# A minibinder for a CopG family transcriptional regulator

The target is a CopG family transcriptional regulator from Candidatus Lokiarchaeota.

Target sequence: MTETTRTTVTLSKISMNQVKELVGVFGSTPASVISRIVEHFFDYGKFDDVIEKMKAKKRELYPPDDTIINNKINNLFKGVNKIPFNEFIDFLQVDKTHVLENIHIWADKYNIRIVENLVIKNSD

Starting binder: SSLRDEFMAMGEEIMKDPKVREEFAKRFGTGGPPLTMMRLFINIVYAFMFGDDEEDEESVDVDLEQ

Computed backbone of the complex, before any changes:
């Protein structure tokens, strides 16, 4: 019995359609096409340095110290409870896409929510 | 995103190495993947590692052998 690790892969619809075009060429299903590509990428080893660099870069983009970010957010919302989203991003000097991708984590940690183009800090 | 762009650039640079392309040819058949498909392969690995940031998404469960 071959040992396997199951992982959920989430792709854009555009990327998934490109994977589906490779079915019958590089695998019998979209899942097998993806696994074949990923397994080769990691098995070959030449990409290990790139992978480690990108993990380090992701850590830099996602702040490791919640206290520092929380203090900046509290300072930003002194005297107000609503800030335009672009001002929020500019003040924190963070990547817009990164914040949007992790908005559920940010909402829980920093007691904020995003409504249209506003960031709203709850009084709790 | 800038993280995606940086990963794509580094991956494309590695894929220009003839030895790397030869290893892909062994895994995926004679001649290896065309350069136009290199971008798709690298993008799939990025999405596997970091998730995709597009609005419309699909998920699939993938079994990876160890």
């Amino acid at each position: 019995m071959t040992e396997t690790t199951r992982t959920t892969v989430t792709l854009s619809k555009i990327s998934m359609n490109q994977v589906k075009e490779l079915v019958g060429v590089f695998g019998s299903t979209p899942a097998s096409v993806i696994s074949r590509i990923v397994e080769h990428f990691f098995d070959y080893g030449k990409f290990d340095d790139v992978i480690e660099k990108m993990k380090a870069k992701k850590r830099e983009l996602y702040p490791p110290d919640d206290t520092i970010i929380n203090n900046k957010i509290n300072n930003l919302f002194k005297g107000v409870n609503k800030i335009p989203f672009n001002e929020f991003i500019d003040f924190l000097q963070v990547d817009k896409t990164h914040v949007l991708e992790n908005i559920h984590i940010w909402a829980d940690k920093y007691n904020i929510r995003i409504v249209e183009n506003l960031v709203i800090k709850n009084s709790d | 995103s800038s993280l995606r762009d940086e990963f794509m650039a580094m991956g494309e640079e590695i894929m220009k190495d003839p030895k790397v392309r030869e290893e892909f040819a062994k895994r995926f058949g004679t001649g290896g993947p065309p350069l136009t498909m290199m971008r798709l392969f690298i993008n799939i690995v990025y999405a596997f590692m970091f998730g995709d940031d597009e609005e419309d998404e699909e998920s699939v469960d993938v079994d990876l052998e160890q």

Nothing here comes from a binding experiment: every structure and outcome is a computed prediction.

## The binder's helices and strand

Round 1 makes four mutations in the binder: p.Glu23Leu, p.Arg27Tyr, p.Val62Trp and p.Asp63His. Glu23 rests against target Tyr44, Arg27 and Asp63 form salt bridges with target Asp43 and Arg6, and Val62 sits among target Val9, Ala31, Ile34 and Ser35. Per the model, binding moves downward from the starting design. The variant cannot be placed reliably, so crowding by tryptophan and lost charge pairs are only possible explanations.

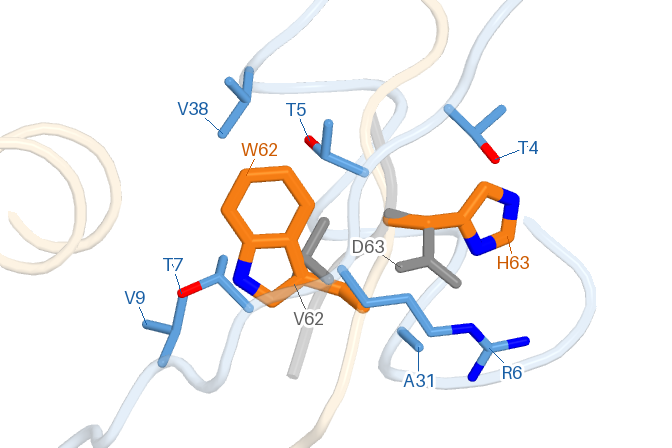
Binder p.Val62Trp and p.Asp63His near target Arg6, Val9 and Ala31, with old side chains gray, new ones orange and target residues blue. Throughout, dashed lines are the polar contacts of just the one model drawn; the discussion ignores those that don't recur across predictions.

Round 2, again from the start, tries p.Glu23Phe in the second helix, beside target Tyr44, and p.Glu65His in the strand, where Glu65 touches target Thr2 and Glu39. With these applied, binding should stay about the same. Phe23 adds contact with target Asp43, and His65 reaches target Thr4 and gains a hydrogen bond to Glu39. These additions apparently count for little, and neither mutation is kept.

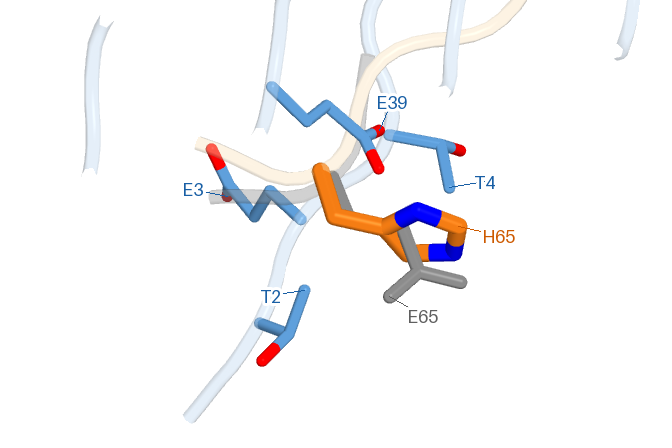
Binder p.Glu65His near target Thr2, Thr4 and Glu39.

Round 3 pairs p.Glu23Asp, shortening the side chain at target Tyr44, with p.Phe41Ser in the third helix, where the ring leans on target Phe26 and Ile37. The computed result is far tighter binding, making this the best design so far. Asp23 still touches target Tyr44, Ser41 meets the target's own Phe41, and binder Val20 and Phe24 gain backbone hydrogen bonds to Tyr44. Removing a bulky ring may let the helices settle differently, though neither mutation is tested alone.

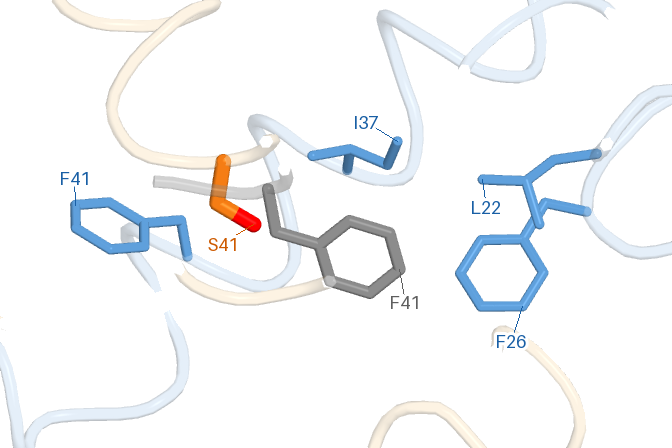
Binder p.Phe41Ser among target Leu22, Phe26, Ile37 and Phe41.

Round 4 combines p.Phe7Trp, p.Asn43Ser, p.Glu58Trp and p.Val60Leu. In the binder's helices, Phe7 touches target Lys53 and Met54, and Asn43 grazes target Leu11 and Ser15. In its strand, Glu58 forms a salt bridge with target Lys20, and Val60 contacts target Met16 and Ala31. For this set, predicted binding is far lower than for the best design so far. Both strand positions keep their backbone pairing, but the Lys20 bridge disappears and Trp7 shifts toward target Phe41 and Ile51. Either lost charge or added bulk could be responsible.

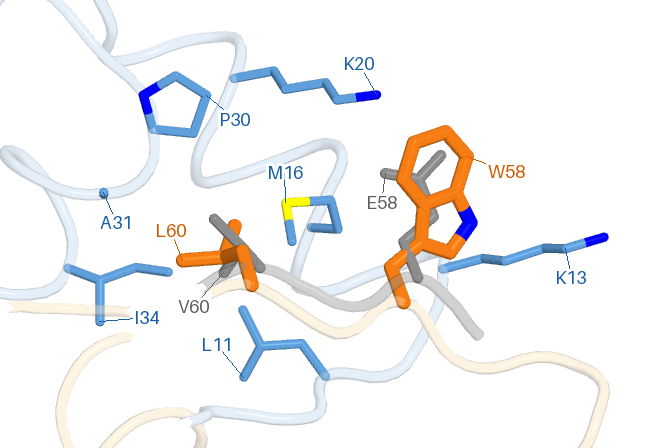
Binder p.Val60Leu and p.Glu58Trp near target Met16, Lys20 and Ala31.

## The third helix, its neighboring loop and the tail

Round 5 applies p.Ser41Phe and p.Gln66Ile. Binder Ser41 touches target Phe41, while the terminal Gln66 pairs its backbone with target Glu3. Set against the best design so far, the prediction comes out worse. The restored ring contacts target Ile37 and Phe41, binder Leu40 loses target Val19 and Ile37, and Ile66 only brushes target Thr2 and Glu3. The ring may displace its neighbor, or the tail may loosen.

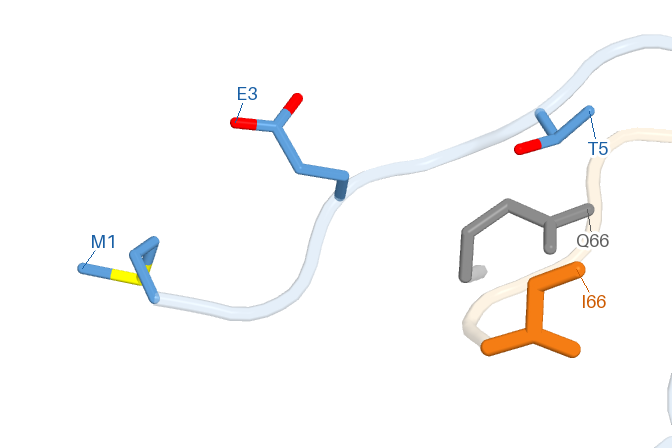
Binder p.Gln66Ile near target Met1, Glu3 and Thr5.

Round 6 starts from the same contacts and couples p.Ser41Phe with p.Gln66Asn. Modelled binding again moves downward. Asn66 preserves the backbone pairing with target Glu3, yet binder Leu40 loses the same partners. That points toward the shared phenylalanine as the likelier problem, and Ser41 stays.

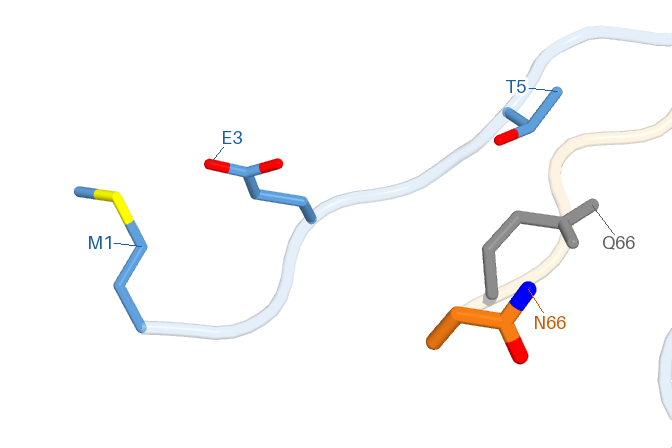
Binder p.Gln66Asn near target Met1, Glu3 and Thr5.

Round 7 brings p.Met15Phe and p.Asp52Thr. Met15, in the first helix, lies against target Phe47, and the loop residue Asp52 hydrogen-bonds to the backbone of target Ser12. With both applied, binding should persist essentially unchanged. Phe15 keeps the same partner, while Thr52 trades the hydrogen bond for contact with target Thr10. The exchange may be roughly even, and neither mutation is kept.

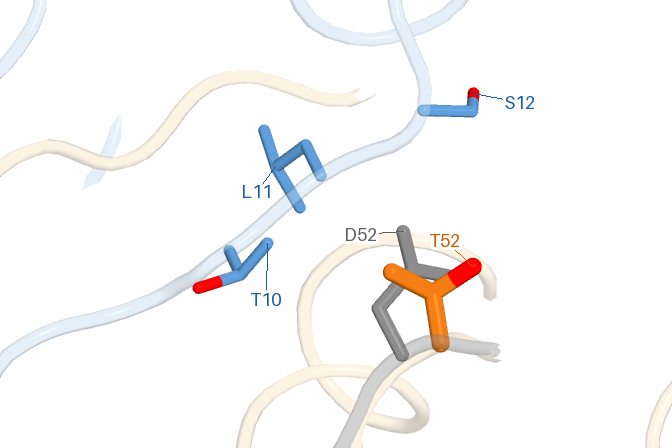
Binder p.Asp52Thr beside target Thr10, Leu11 and Ser12.

Round 8 makes p.Asp23Glu, p.Phe48Leu, p.Glu65Pro and p.Gln66Asn. Asp23 touches target Tyr44, and Phe48, in the third helix, contacts target Thr7, Val9, Ile34 and Val38. Glu65 lies near the like-charged target Glu39, and Gln66 pairs with target Glu3. The computation gives tighter binding, and all four carry forward.

Glu23 now hydrogen-bonds to target Tyr44, Leu48 retains target Val9 and Val38, Pro65 rests on target Glu39, and Asn66 adds a hydrogen bond to target Thr5. Relief of charge repulsion and the new hydrogen bonds are plausible contributors, but their effects cannot be separated.

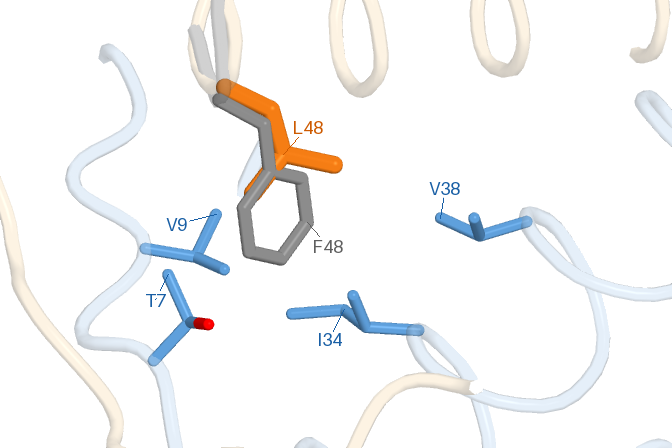
Binder p.Phe48Leu among target Thr7, Val9, Ile34 and Val38.

Round 9 tests p.Val20Leu, p.Ile44Leu, p.Tyr46Phe and p.Asp63Gln. Binder Val20 and Tyr46 skim target Tyr44 and Met54, respectively. Ile44 nestles against target Leu11, Ile34 and Ile37, and Asp63 forms a salt bridge with target Arg6. For this combination, expected binding is far lower. Leu44 keeps its partners and Leu20 reaches target Lys46, but Phe46 makes no lasting contact. Gln63 gains a hydrogen bond to target Thr4 while giving up the salt bridge, and binder Glu23 loses its hydrogen bond to target Tyr44. Those polar losses may explain part of the drop.

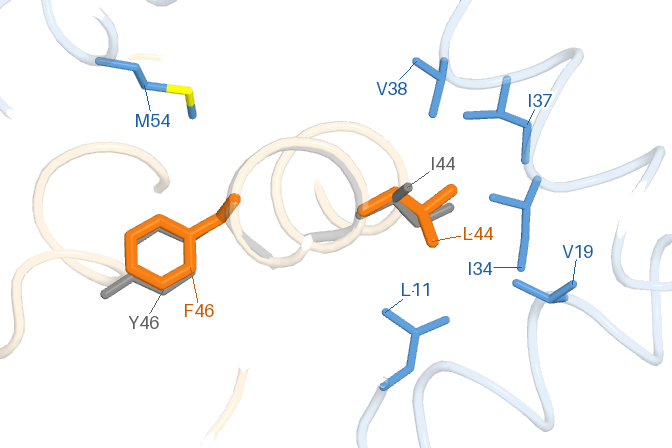
Binder p.Ile44Leu and p.Tyr46Phe with target Leu11, Ile34, Ile37 and Met54.

## Side chains along the paired strands

Round 10 makes a single mutation, p.Glu57Val, at the start of the binder's strand, where Glu57 touches target Thr10. Compared with the best design so far, the prediction is better, and the mutation is kept. Val57 contacts both Thr10 and Leu11 of the target. Valine's branched side chain favors an extended backbone, so it may steady the strand while adding nonpolar contact.

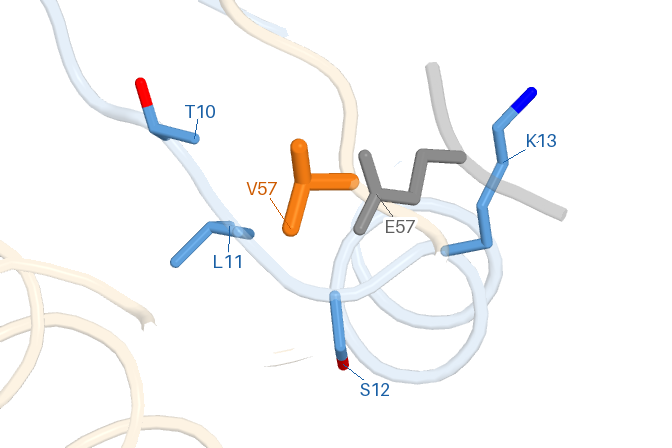
Binder p.Glu57Val beside target Thr10, Leu11, Ser12 and Lys13.

Round 11 tries p.Val62Leu, where valine fits among target Val9, Ala31, Ile34 and Ser35. In the model, binding moves downward. Leu62 keeps its backbone pairing with target Thr7 but loses Ser35. Binder Asp63 also loses its backbone hydrogen bond to that serine, and Pro65 leaves target Glu39. The longer side chain probably pushes this stretch away from the target's helix.

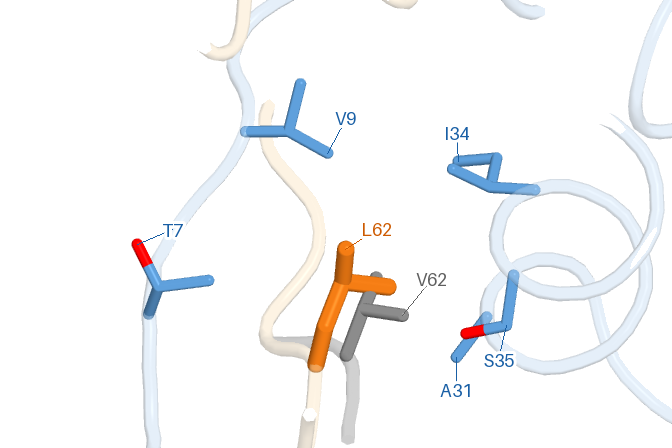
Binder p.Val62Leu among target Thr7, Val9, Ala31, Ile34 and Ser35.

## The first helix

Round 12 introduces p.Phe7Tyr, adding a hydroxyl to a ring that lies across target Val50, Lys53, Met54 and Lys57. When it is applied, binding should hold about level. Tyr7 keeps those partners except Lys57, and binder Glu6 gains a salt bridge with target Lys53. The site seems to accept the hydroxyl without rewarding it, and Phe7 stays.

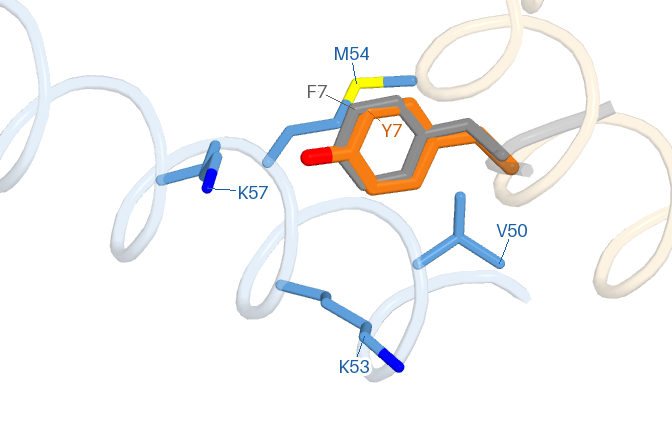
Binder p.Phe7Tyr against target Val50, Lys53, Met54 and Lys57.

Round 13 replaces that same ring through p.Phe7Ile. Computed binding is essentially unaltered, so Phe7 stays again. Ile7 reaches only target Lys53 and Met54, while binder Glu6 gains the Lys53 salt bridge and binder Tyr46 meets Met54. An aromatic ring appears unnecessary here, perhaps because other residues compensate.

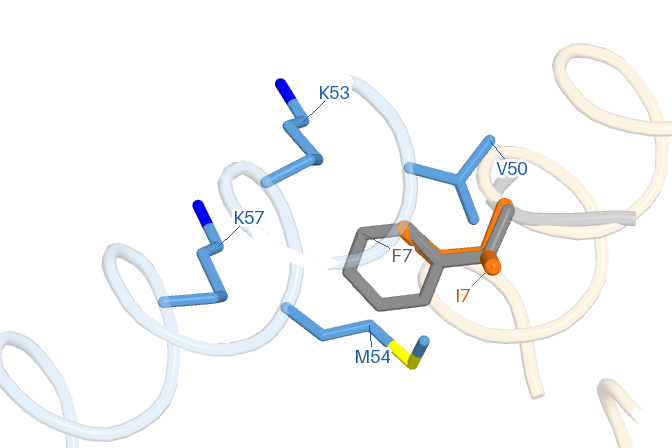
Binder p.Phe7Ile against target Val50, Lys53, Met54 and Lys57.

## The loops and the hydrophobic center

Round 14 alters two binder loops with p.Gly32Met and p.Asp52Asn. Gly32 has no consistent partner, while Asp52 touches target Leu11 and hydrogen-bonds to the backbone of target Ser12. For this pair, predicted binding is higher, and both carry forward. Met32 reaches target Leu22, and Asn52 hydrogen-bonds to the backbone of target Thr10. The gain could come from covering a nonpolar side chain, from the relocated hydrogen bond, or from both.

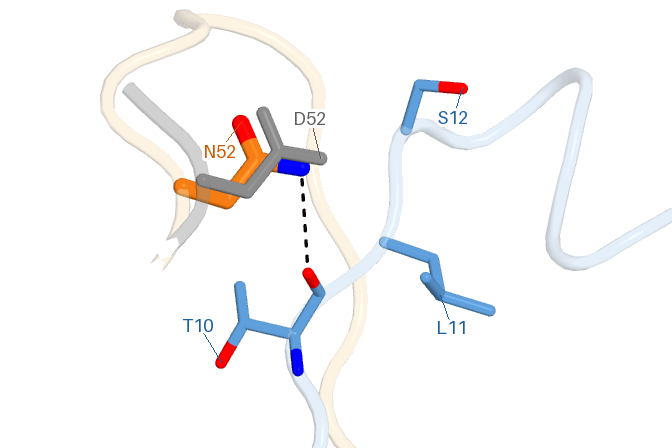
Binder p.Asp52Asn beside target Thr10, Leu11 and Ser12.

Round 15 combines p.Phe7Met, p.Leu40Asp, p.Leu48Pro and p.Val62Phe. Phe7 contacts target Val50, Lys53 and Met54, and Leu40 lies against target Ser15, Gln18, Val19 and Ile37. Leu48 meets target Val9 and Val38, and Val62 meets target Ala31 and Ile34. Against the best design so far, the prediction is far worse. There is no trustworthy structure to inspect, but a charge at a partly nonpolar site, a proline in a helix and a ring in valine's place could each do harm.

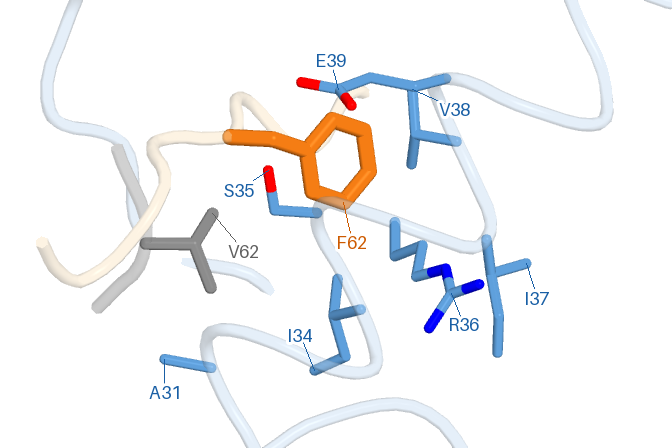
Binder p.Val62Phe, laid onto the earlier design's pose, near target Ala31, Ile34, Ser35 and Val38.

Round 16 tries p.Glu58Tyr and p.Val60Ile. Both old side chains touch target Met16, with Glu58 also bridging to target Lys20 and Val60 meeting target Ala31. Modelled binding moves neither clearly up nor down, and the pair is not kept. Tyr58 gives up the salt bridge and contacts target Lys13, while Ile60 adds target Pro30. The bridge therefore seems replaceable, and is unlikely to explain round 4 by itself.

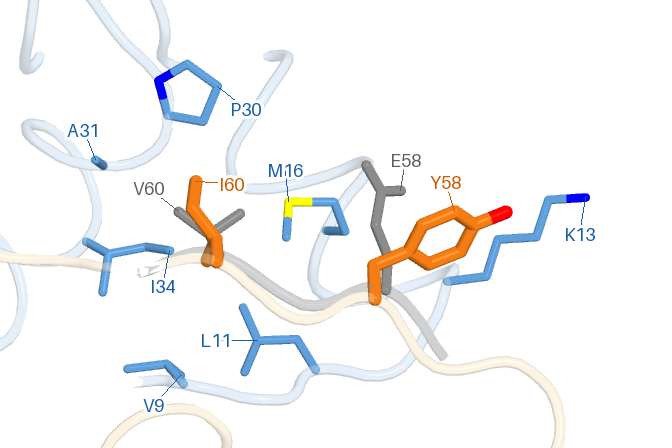
Binder p.Val60Ile and p.Glu58Tyr near target Lys13, Met16, Pro30 and Ala31.

Round 17 pairs p.Phe7Asp, facing target Val50, Lys53 and Met54, with p.Leu40Phe, facing target Ser15, Gln18, Val19 and Ile37. With these applied, binding is expected to weaken. Asp7 forms a salt bridge with target Lys57 but loses Val50 and Lys53. Phe40 keeps leucine's partners, yet binder Met32 and Met37 leave target Leu22, and Ile44 leaves target Ile34. Lost nonpolar contact at either site may outweigh the new charge pair.

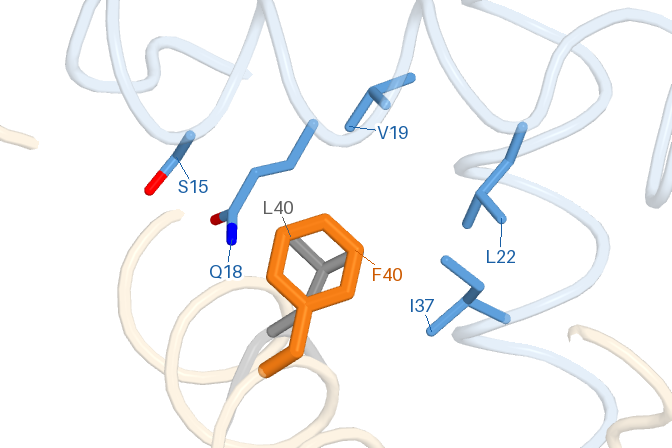
Binder p.Leu40Phe among target Ser15, Gln18, Val19, Leu22 and Ile37.

## The whole interface

The best design overall comes from round 14 and is predicted to bind far better than the start. It carries p.Gly32Met, p.Phe41Ser, p.Phe48Leu, p.Asp52Asn, p.Glu57Val, p.Glu65Pro and p.Gln66Asn, with position 23 back at glutamate.

Final binder: SSLRDEFMAMGEEIMKDPKVREEFAKRFGTGMPPLTMMRLSINIVYALMFGNDEEDVESVDVDLPN

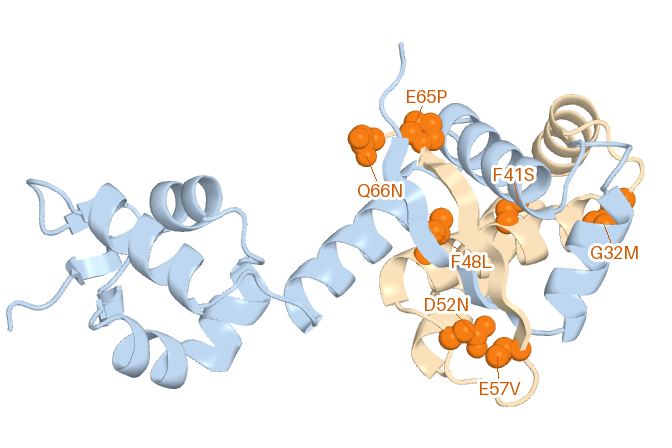
The final complex, with the target pale blue, the binder pale orange and side chains that differ from the start as orange spheres.

The predictions favor a binder whose residues 56 to 66 pair backbone to backbone with the target from Lys13 to Glu3. The clearest evidence, from single mutations, favors valine over glutamate at binder position 57 and over leucine at 62. Binder Asp63 supplies a negative charge opposite target Arg6, and both variants replacing it fare worse, although each has other mutations. Positions 58 and 60 tolerate tyrosine and isoleucine together.

In the third helix, the predictions favor aliphatic side chains at binder positions 40, 44 and 48, covering target Val9, Leu11, Val19, Ile34, Ile37 and Val38, with a small serine at 41. Binder position 7 accepts phenylalanine, tyrosine or isoleucine against target Met54. Grouped mutations give more tentative support to methionine at 32 beside target Leu22, hydrogen-bonding asparagines at 52 and 66, and proline at 65 beside target Glu39.

The predictions argue against enlarging binder Val62 or restoring phenylalanine at 41. With less certainty, they also disfavor aspartate at the nonpolar positions 7 and 40, a ring at 40, and proline within the third helix.